Mutating an antibody Fv against a STAS domain protein

The antibody covers a mostly helical surface of its target, a STAS domain-containing protein from Actinomycetota, where leucines and methionines lie among positively charged arginines. All structures and binding effects here are model predictions, so experiments might show something different.

Target sequence: MVDFHDEPPFLRCSGDEDRTTQSRRRRALSRALRARGELVVDLSELAWADASLMLDLMMVARRLRQVGHGMVLRGAQPQIARLIELVGLHRLPGVRVEPAPA

Starting antibody: VH: QVQLQQSGPRLVRPSQTLSLTCAISGDSISSGFFFWSWIRQSPSRGLEWLGRTLVVLGIYNDYAVSVKSRITVNPDTSRNQFTLQLNSVTPEDTALYYCARGLQEDGHPTYAFGYWGQGTLVTVSS VL: QSALTQPASVSGSPGQSITISCTGTSSDVGDLGLVSWYQQHPDKAPKVLLYEVNQRPSGVSSRFSGSKSGNTASLTISGLQAEDQADYHCSSLIGIDTLVFGGGTKLTVL

Here is the predicted structure of the unmutated complex.
Amino acid sequence: MVDFHDEPPFLRCSGDEDRTTQSRRRRALSRALRARGELVVDLSELAWADASLMLDLMMVARRLRQVGHGMVLRGAQPQIARLIELVGLHRLPGVRVEPAPA
Amino acid sequence: QVQLQQSGPRLVRPSQTLSLTCAISGDSISSGFFFWSWIRQSPSRGLEWLGRTLVVLGIYNDYAVSVKSRITVNPDTSRNQFTLQLNSVTPEDTALYYCARGLQEDGHPTYAFGYWGQGTLVTVSS
Amino acid sequence: QSALTQPASVSGSPGQSITISCTGTSSDVGDLGLVSWYQQHPDKAPKVLLYEVNQRPSGVSSRFSGSKSGNTASLTISGLQAEDQADYHCSSLIGIDTLVFGGGTKLTVL
């Protein structure tokens, strides 16, 4: 599941997110594209993802950067952190990573 | 330098499947994050993006809504090519078909088409 | 109907600057931060001029520049030359993953 909350901009990802769920998350991601500040992406409850979620987050990050806003990746579990590293999401300009709480 | 060479039949009967191939030289379909797309052009609709494939950590395809029920884009890494199949064609599918590779920024795909094949005019007619 | 609207034609004289517009017609197009511009001469494939509003790929003349304001993106060609006579297309992303093109603009150099 992917949910967007405004003020402050916050995107929560939970459960399993892959190509089969891609159409279901589009509304939340479309709202995130119009965020008026730094977007926090909470990955702490995300158990599984494939590259389709990472590509979507990269597109959101690129569009937010065009209007001067950053993206923060928060709380990724080890398997998600490895996927982030493999696709290079953390290397995009304006994206930073916060570790999960111990 | 990347080059895209198109091939396939130029005349297709209504209700049949349109099949085109885009052969890639100078780079690999599976190297880096590049979108590989099919785009067509007609006088009535102008340029129309049909779909794309990305071959990194698996195969990821996206298709335009207008053709989603009829289109398949298939990468073939062993032959370094990708194909378009468009089922159940009608005369409205008559167009100049292009394959294209996206540009990349900071190691990630963009939505700009930097390299184009030569184009294949496909006529759908009885 | 295309989600991006371009003027059907524009014209200019050599040495002048001209601007071609590309306007989003639905809320799904957003602010056009991912707009690209293509030049197409007769019987040739399109050639990318700009991507992400104002980014110019290597080998593209600095006479081509881009901007946006609100839901309108603009391609500006300065120092107009005879070889600039061509069709010009914009494209942008709808939503998160779908691309559209504008209807195209025919530039005539007088």
């Amino acid at each position: 599941m992917v949910d967007f909350h405004d003020e402050p901009p916050f995107l929560r990802c939970s459960g399993d997110e892959d190509r089969t769920t891609q159409s279901r998350r589009r509304r939340a991601l479309s709202r995130a594209l119009r965020a008026r500040g730094e977007l926090v992406v909470d990955l702490s409850e995300l158990a599984w993802a494939d590259a389709s979620l990472m590509l979507d987050l990269m597109m959101v990050a690129r569009r937010l950067r065009q209007v001067g806003h950053g993206m923060v990746l928060r709380g990724a579990q080890p398997q998600i952190a490895r996927l982030i590293e493999l696709v290079g999401l953390h290397r995009l300009p304006g994206v930073r990573v916060e570790p999960a709480p111990a | 330098q990347v080059q895209l060479q198109q091939s396939g039949p130029r005349l297709v009967r209504p209700s049949q499947t349109l099949s085109l191939t885009c052969a890639i030289s100078g780079d690999s379909i599976s190297s880096g994050f590049f979108f590989w797309s099919w785009i067509r052009q007609s006088p009535s609709r102008g340029l129309e993006w049909l779909g794309r494939t990305l071959v990194v950590l698996g195969i990821y395809n996206d298709y335009a809504v207008s053709v989603k029920s009829r289109i398949t884009v298939n990468p073939d890494t062993s032959r370094n090519q990708f194909t378009l199949q468009l089922n159940s064609v009608t005369p409205e599918d008559t167009a100049l078909y292009y394959c294209a590779r996206g540009l990349q920024e900071d190691g990630h795909p963009t939505y700009a088409f930097g390299y184009w094949g030569q184009g294949t005019l496909v006529t759908v007619s009885s | 109907q295309s989600a991006l609207t371009q003027p059907a034609s524009v014209s200019g004289s050599p040495g002048q600057s001209i601007t071609i517009s590309c306007t989003g017609t639905s809320s799904d197009v957003g602010d056009l931060g991912l707009v690209s511009w293509y030049q197409q001469h007769p019987d040739k494939a399109p050639k990318v001029l700009l991507y992400e509003v104002n980014q110019r790929p290597s080998g593209v003349s600095s006479r081509f520049s881009g901007s946006k304001s609100g839901n309108t993106a603009s391609l500006t060609i300065s120092g107009l030359q005879a070889e600039d006579q061509a069709d010009y297309h914009c494209s942008s992303l709808i939503g998160i993953d779908t691309l559209v093109f504008g209807g195209g603009t025919k530039l005539t150099v007088l």

Numbering runs sequentially along each chain and follows no antibody scheme. Antibody residues are marked heavy or light, and all others belong to the target. Each variant is made from the running best, initially the starting antibody.

1. Q: What does heavy p.Tyr60Phe/p.His108Asp/p.Tyr111Asp with light p.Ile94Val do? A: Computed binding goes down sharply, and the variant is dropped. Beforehand, heavy Tyr60 (CDR-H2) rests on Asp50 and Ala51, while in CDR-H3 heavy His108 meets Met58, Gly88 and Leu92, and heavy Tyr111 meets Met59. Light Ile94 (CDR-L3) has no stable contact. The variant cannot be placed reliably. Burying carboxylates against nonpolar residues may be costly, but no mutation is isolated.

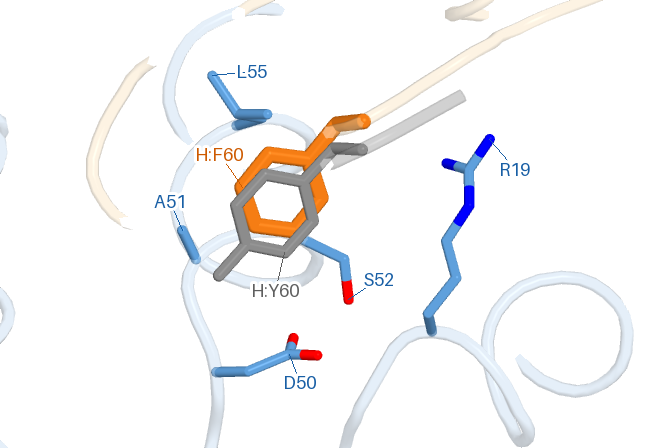
Heavy p.Tyr60Phe near Asp50, Ala51 and Leu55, with the old side chain gray, the new one orange and target residues blue. Here and below, any dashes link polar atoms that lie close in one sampled model; the description keeps to bonds found in a majority of the models.

2. Q: How does heavy p.Leu54His in CDR-H2 fare? A: It is predicted to be neutral and is not kept. Histidine lies against Leu55 as leucine does, and heavy Phe35 also reaches Leu55. Either side chain apparently supplies adequate packing.

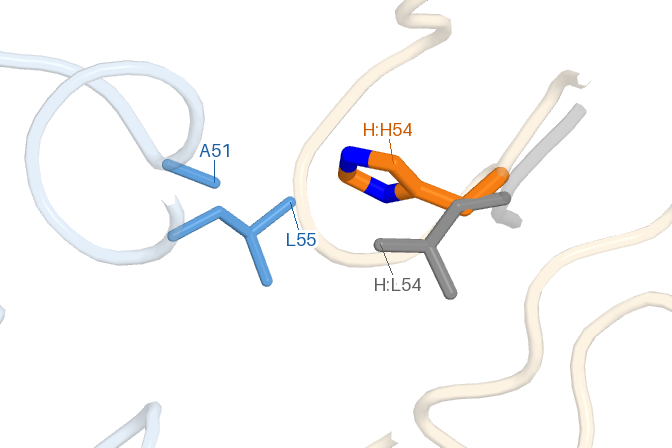
Heavy p.Leu54His with Ala51 and Leu55.

3. Q: What about heavy p.Tyr60His/p.Glu105Asp/p.Pro109Tyr with light p.Gly30Trp? A: The predicted loss is large, so the running best stands. Originally heavy Tyr60 covers Asp50 and Ala51, heavy Glu105 (CDR-H3) pairs with Arg62, heavy Pro109 grazes Leu55 and Arg62, and light Gly30 (CDR-L1) brushes Arg63. With no dependable model of the new complex, the contacts cannot identify the cause.

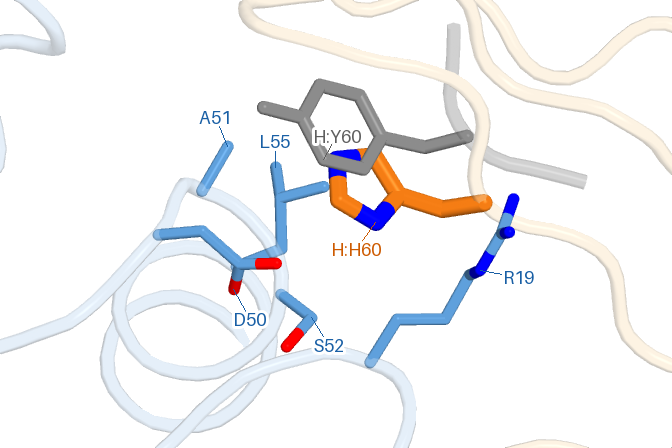
Heavy p.Tyr60His with Arg19, Asp50, Ala51, Ser52 and Leu55.

4. Q: What does heavy p.Glu105Asp do alone? A: Computed binding stays about level, and glutamate remains. The shorter aspartate loses the Arg62 salt bridge, and heavy His108 loses its hydrogen bond to the Val87 backbone. Both interactions seem dispensable, and this mutation alone does not explain variant 3.

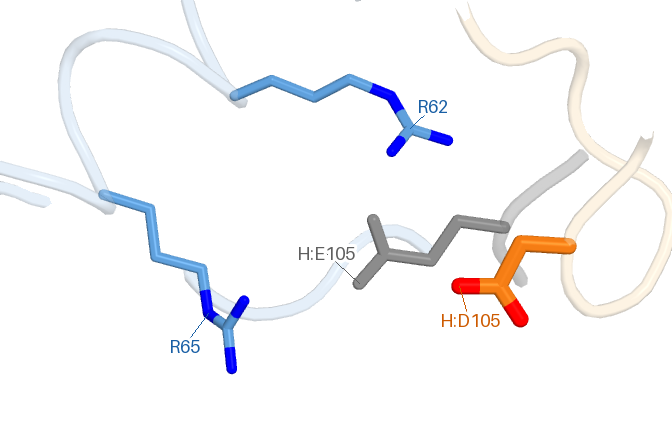
Heavy p.Glu105Asp with Arg62 and Arg65.

5. Q: What follows from light p.Asp31Tyr in CDR-L1? A: It is expected to hurt badly and is discarded. The aspartate only skims Arg63 and Val67, yet with tyrosine the model finds no convincing binding position. Lost negative charge or added bulk could be responsible, though such faint contacts settle neither.

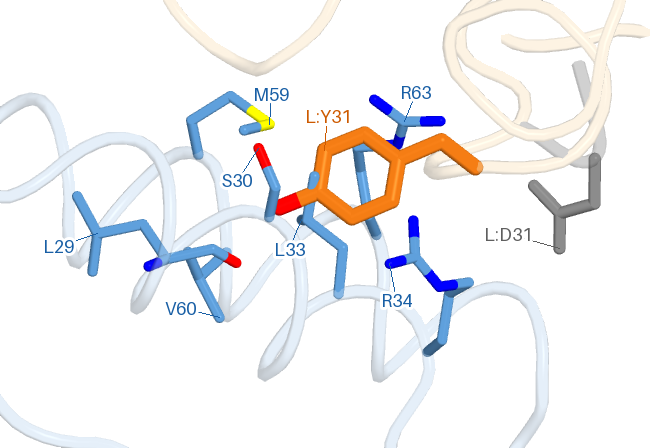
Light p.Asp31Tyr laid onto the earlier design's pose, near Leu33, Arg34 and Arg63.

6. Q: How does heavy p.Ile59Tyr in CDR-H2 compare? A: It scores about level with the running best and is left out. The isoleucine's backbone hydrogen bond to Arg19 disappears, and tyrosine finds no lasting partner, suggesting that this bond contributes little.

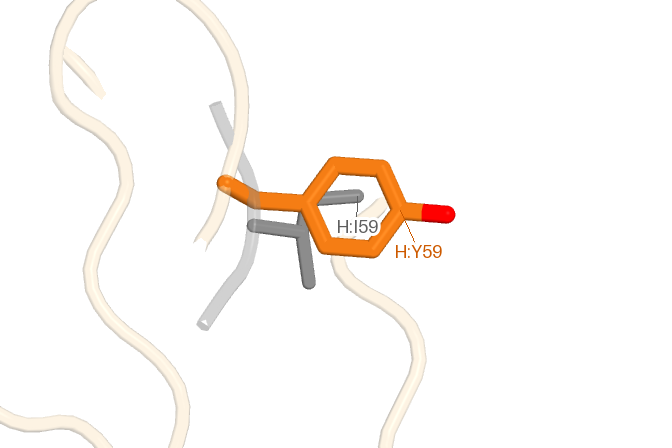
Heavy p.Ile59Tyr, with no target residue near enough to draw.

7. Q: What happens with light p.Gly33Tyr in CDR-L1? A: The prediction is neutral, so glycine stays. Where glycine hardly reaches Gln66, tyrosine lies across Arg63, Gln66 and Val67, and heavy Glu105 gains a backbone hydrogen bond to Arg62. More contact does not necessarily bring a predicted gain.

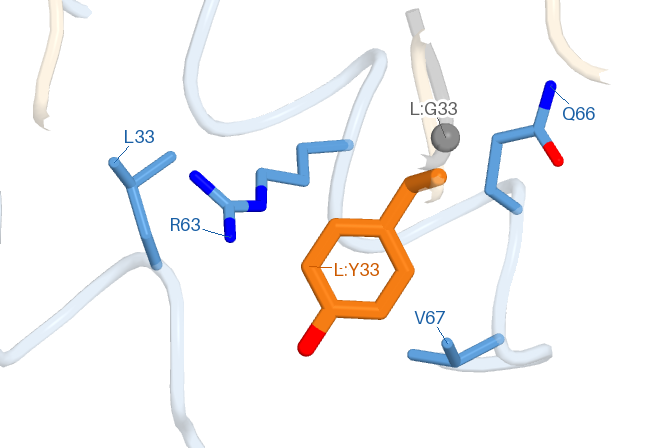
Light p.Gly33Tyr with Leu33, Arg63, Gln66 and Val67.

8. Q: What does heavy p.His108Val in CDR-H3 do? A: Computed binding goes up, making this the running best. Valine keeps the packing against Met58, Gly88 and Leu92 but gives up histidine's hydrogen bonds to the Val87 and Gly88 backbone. Elsewhere, heavy Phe35 meets Leu55, heavy Asp106 gains a backbone hydrogen bond to Arg91, and light Ile96 leaves Arg26. Nonpolar packing seems to matter more in this patch than hydrogen bonding.

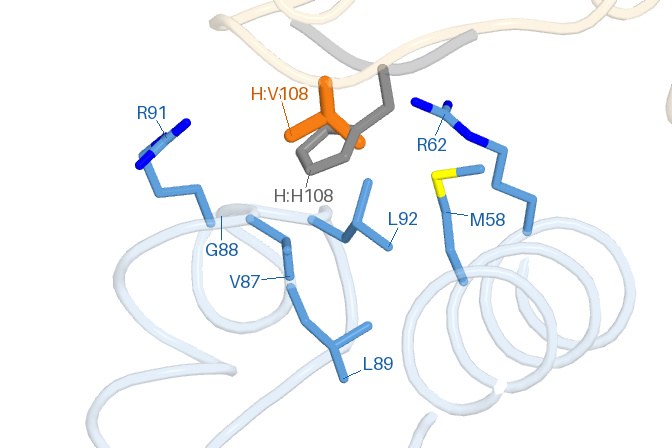
Heavy p.His108Val with Met58, Val87, Gly88 and Leu92.

9. Q: How does heavy p.Tyr60Trp fare? A: It is predicted to be deleterious, and tyrosine is retained. Tryptophan preserves the contacts with Asp50 and Ala51 and adds Arg19, so lost contact does not explain the result. The larger ring may simply fit less comfortably.

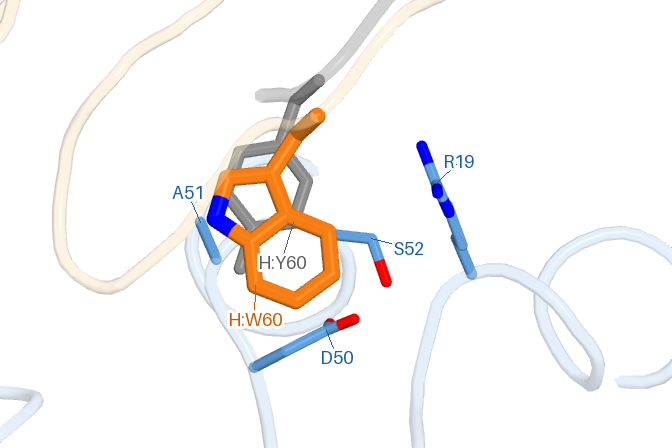
Heavy p.Tyr60Trp with Arg19, Asp50, Ala51 and Ser52.

10. Q: What about light p.Asp31Glu? A: It is expected to help and joins heavy Val108 in the running best. Aspartate grazes Gln66 and Val67 here, whereas glutamate grazes Arg63, too little to explain the gain. A longer acidic side chain may bring its charge nearer the arginines, which would also fit the loss with tyrosine.

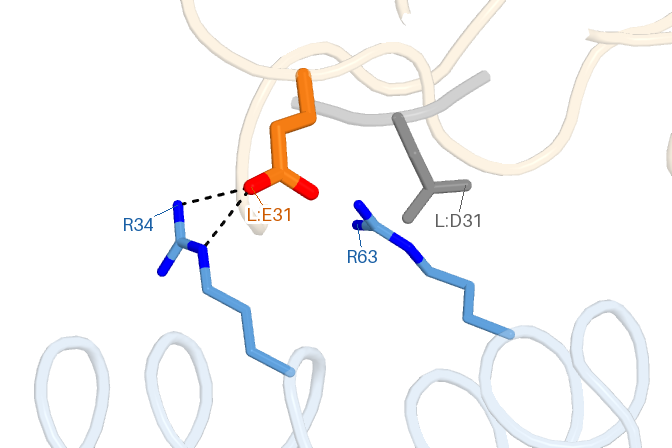
Light p.Asp31Glu near Arg34 and Arg63, with the old antibody laid onto the new pose.

11. Q: What comes of heavy p.Phe35Tyr/p.Val55Ile/p.Val108Phe with light p.Gly95Asp? A: The variant scores above the running best, and all four mutations carry forward. Heavy Phe108 keeps valine's contacts and extends to Arg91. Light Asp95 (CDR-L3) adds a salt bridge to Arg26 while retaining the backbone hydrogen bond to Arg63. Heavy Tyr35 (CDR-H1) eases off Leu55, and heavy Ile55 (CDR-H2) still has no steady partner. Heavy Tyr60 gains Ser52 and Leu55, while heavy Glu105 loses a salt bridge to Arg65 and heavy Asp106 its bond to Arg91. The larger hydrophobe and new charge pair are plausible contributors, but neither is tested alone.

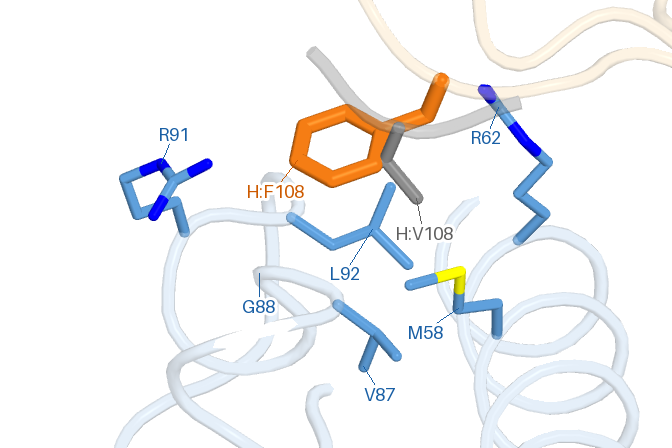
Heavy p.Val108Phe with Met58, Arg62, Gly88, Arg91 and Leu92.

12. Q: What does light p.Gly33Pro do? A: It brings a large predicted loss and is rejected. Glycine just brushes Arg63, whereas proline presses on Leu33, Met59 and Arg63 with the antibody sitting differently. Since tyrosine is tolerated in variant 7, proline's constrained backbone is a likelier cause than its size.

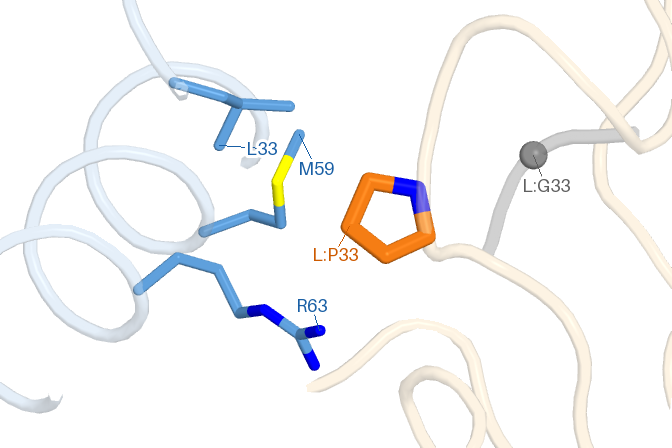
Light p.Gly33Pro near Leu33, Met59 and Arg63, with the old antibody laid onto the new pose.

13. Q: How does heavy p.Tyr111Asn with light p.Gly33His/p.Leu34His/p.Asp95Tyr compare? A: It scores far below the running best, which stands. Heavy Asn111 nearly loses Met59, and light Tyr95 touches Arg26 without the salt bridge or the backbone bond to Arg63. Light His33 engages Arg63 and Gln66. Light His34 (CDR-L1) trades leucine's packing on Arg62 and Gln66 for Met59 and a hydrogen bond to Arg63. Heavy Phe33 leaves Met58, heavy Phe108 leaves Arg91, and Arg19 changes partners. New polar contacts apparently fail to offset the losses, though no single mutation can be blamed.

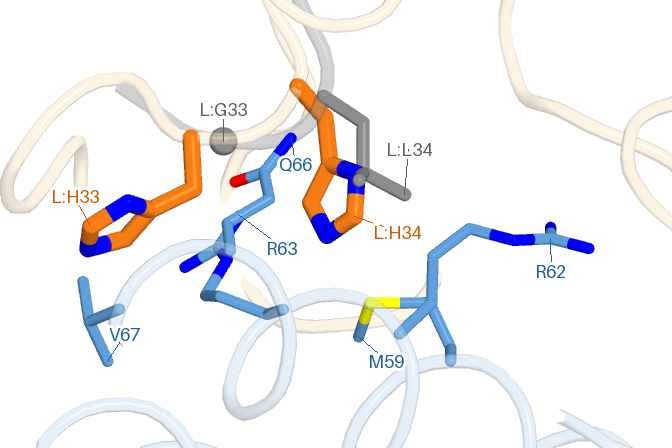
Light p.Gly33His/p.Leu34His with Met59, Arg62, Arg63 and Gln66.

14. Q: What happens with light p.Gly30Glu? A: Computed binding hardly moves, and the mutation is not adopted. Glycine has no regular contact, and glutamate only just reaches Arg34, probably too loosely to matter. Heavy Lys68, in the framework, also comes near the like-charged Arg26.

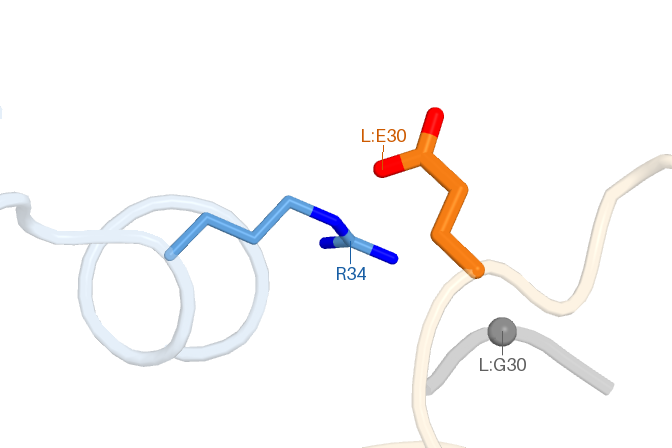
Light p.Gly30Glu near Arg34, with the old antibody laid onto the new pose.

15. Q: What follows from heavy p.Tyr60Phe/p.Phe108Ala with light p.Asp95Tyr/p.Asp97Leu? A: The combination is expected to hurt and is set aside. Heavy Ala108 still meets Met58 but loses Gly88, Arg91 and Leu92. The CDR-L3 salt bridges to Arg26 vanish, as light Tyr95 disengages and light Leu97 merely leans on it. Heavy Phe60 shifts from Leu55 toward Arg19, Asp50 and Ala51. Reduced packing and lost charge pairing probably outweigh contacts gained with Val87, Arg62 and Pro93, but their shares cannot be separated.

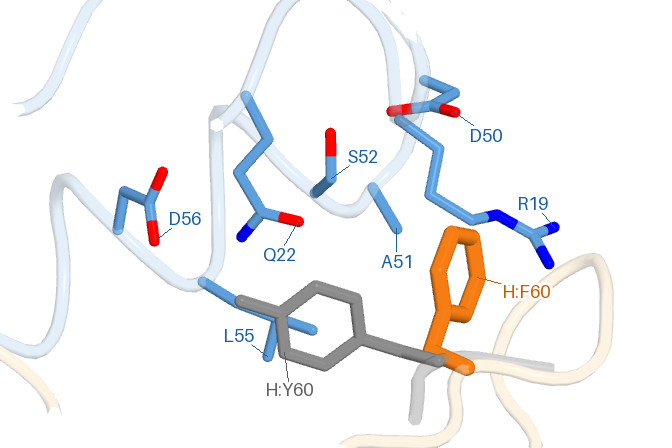
Heavy p.Tyr60Phe with Arg19, Asp50, Ala51, Ser52 and Leu55.

The overall best is variant 11, carrying heavy p.Phe35Tyr/p.Val55Ile/p.His108Phe and light p.Asp31Glu/p.Gly95Asp. It shows a large predicted gain over the start, with a confidently modelled interface.

Final antibody: VH: QVQLQQSGPRLVRPSQTLSLTCAISGDSISSGFFYWSWIRQSPSRGLEWLGRTLIVLGIYNDYAVSVKSRITVNPDTSRNQFTLQLNSVTPEDTALYYCARGLQEDGFPTYAFGYWGQGTLVTVSS VL: QSALTQPASVSGSPGQSITISCTGTSSDVGELGLVSWYQQHPDKAPKVLLYEVNQRPSGVSSRFSGSKSGNTASLTISGLQAEDQADYHCSSLIDIDTLVFGGGTKLTVL

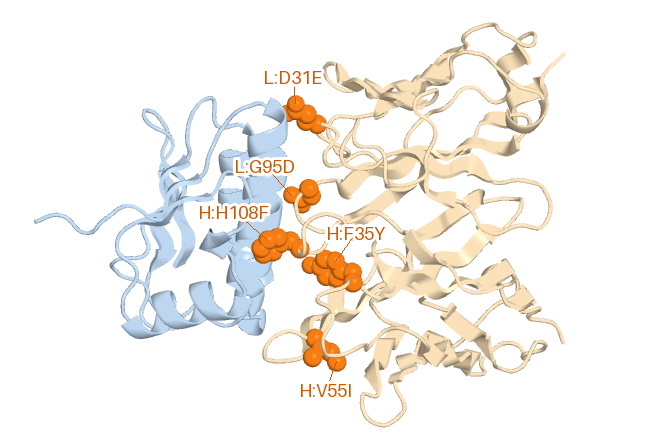
The final complex, with the target pale blue, the antibody pale orange and side chains that differ from the start as orange spheres.

The predictions favor nonpolar packing surrounded by acidic partners for the target's arginines. Heavy position 108 suits a hydrophobe, valine or phenylalanine, large enough to span Met58, Gly88 and Leu92. Heavy Tyr60 covers Ser52 and Leu55, while heavy Tyr111, light Leu93 and light Ile96 cover Met59. Light Asp95 and light Asp97 pair with Arg26, heavy Asp106 and light Glu52 pair with Arg62, and light position 31 does best with glutamate.

Single mutations argue against tryptophan at heavy 60, tyrosine at light 31 and proline at light 33. Less certainly, combined mutations argue against aspartate or alanine at heavy 108, small polar residues at heavy 111, and removing the acids that face Arg26.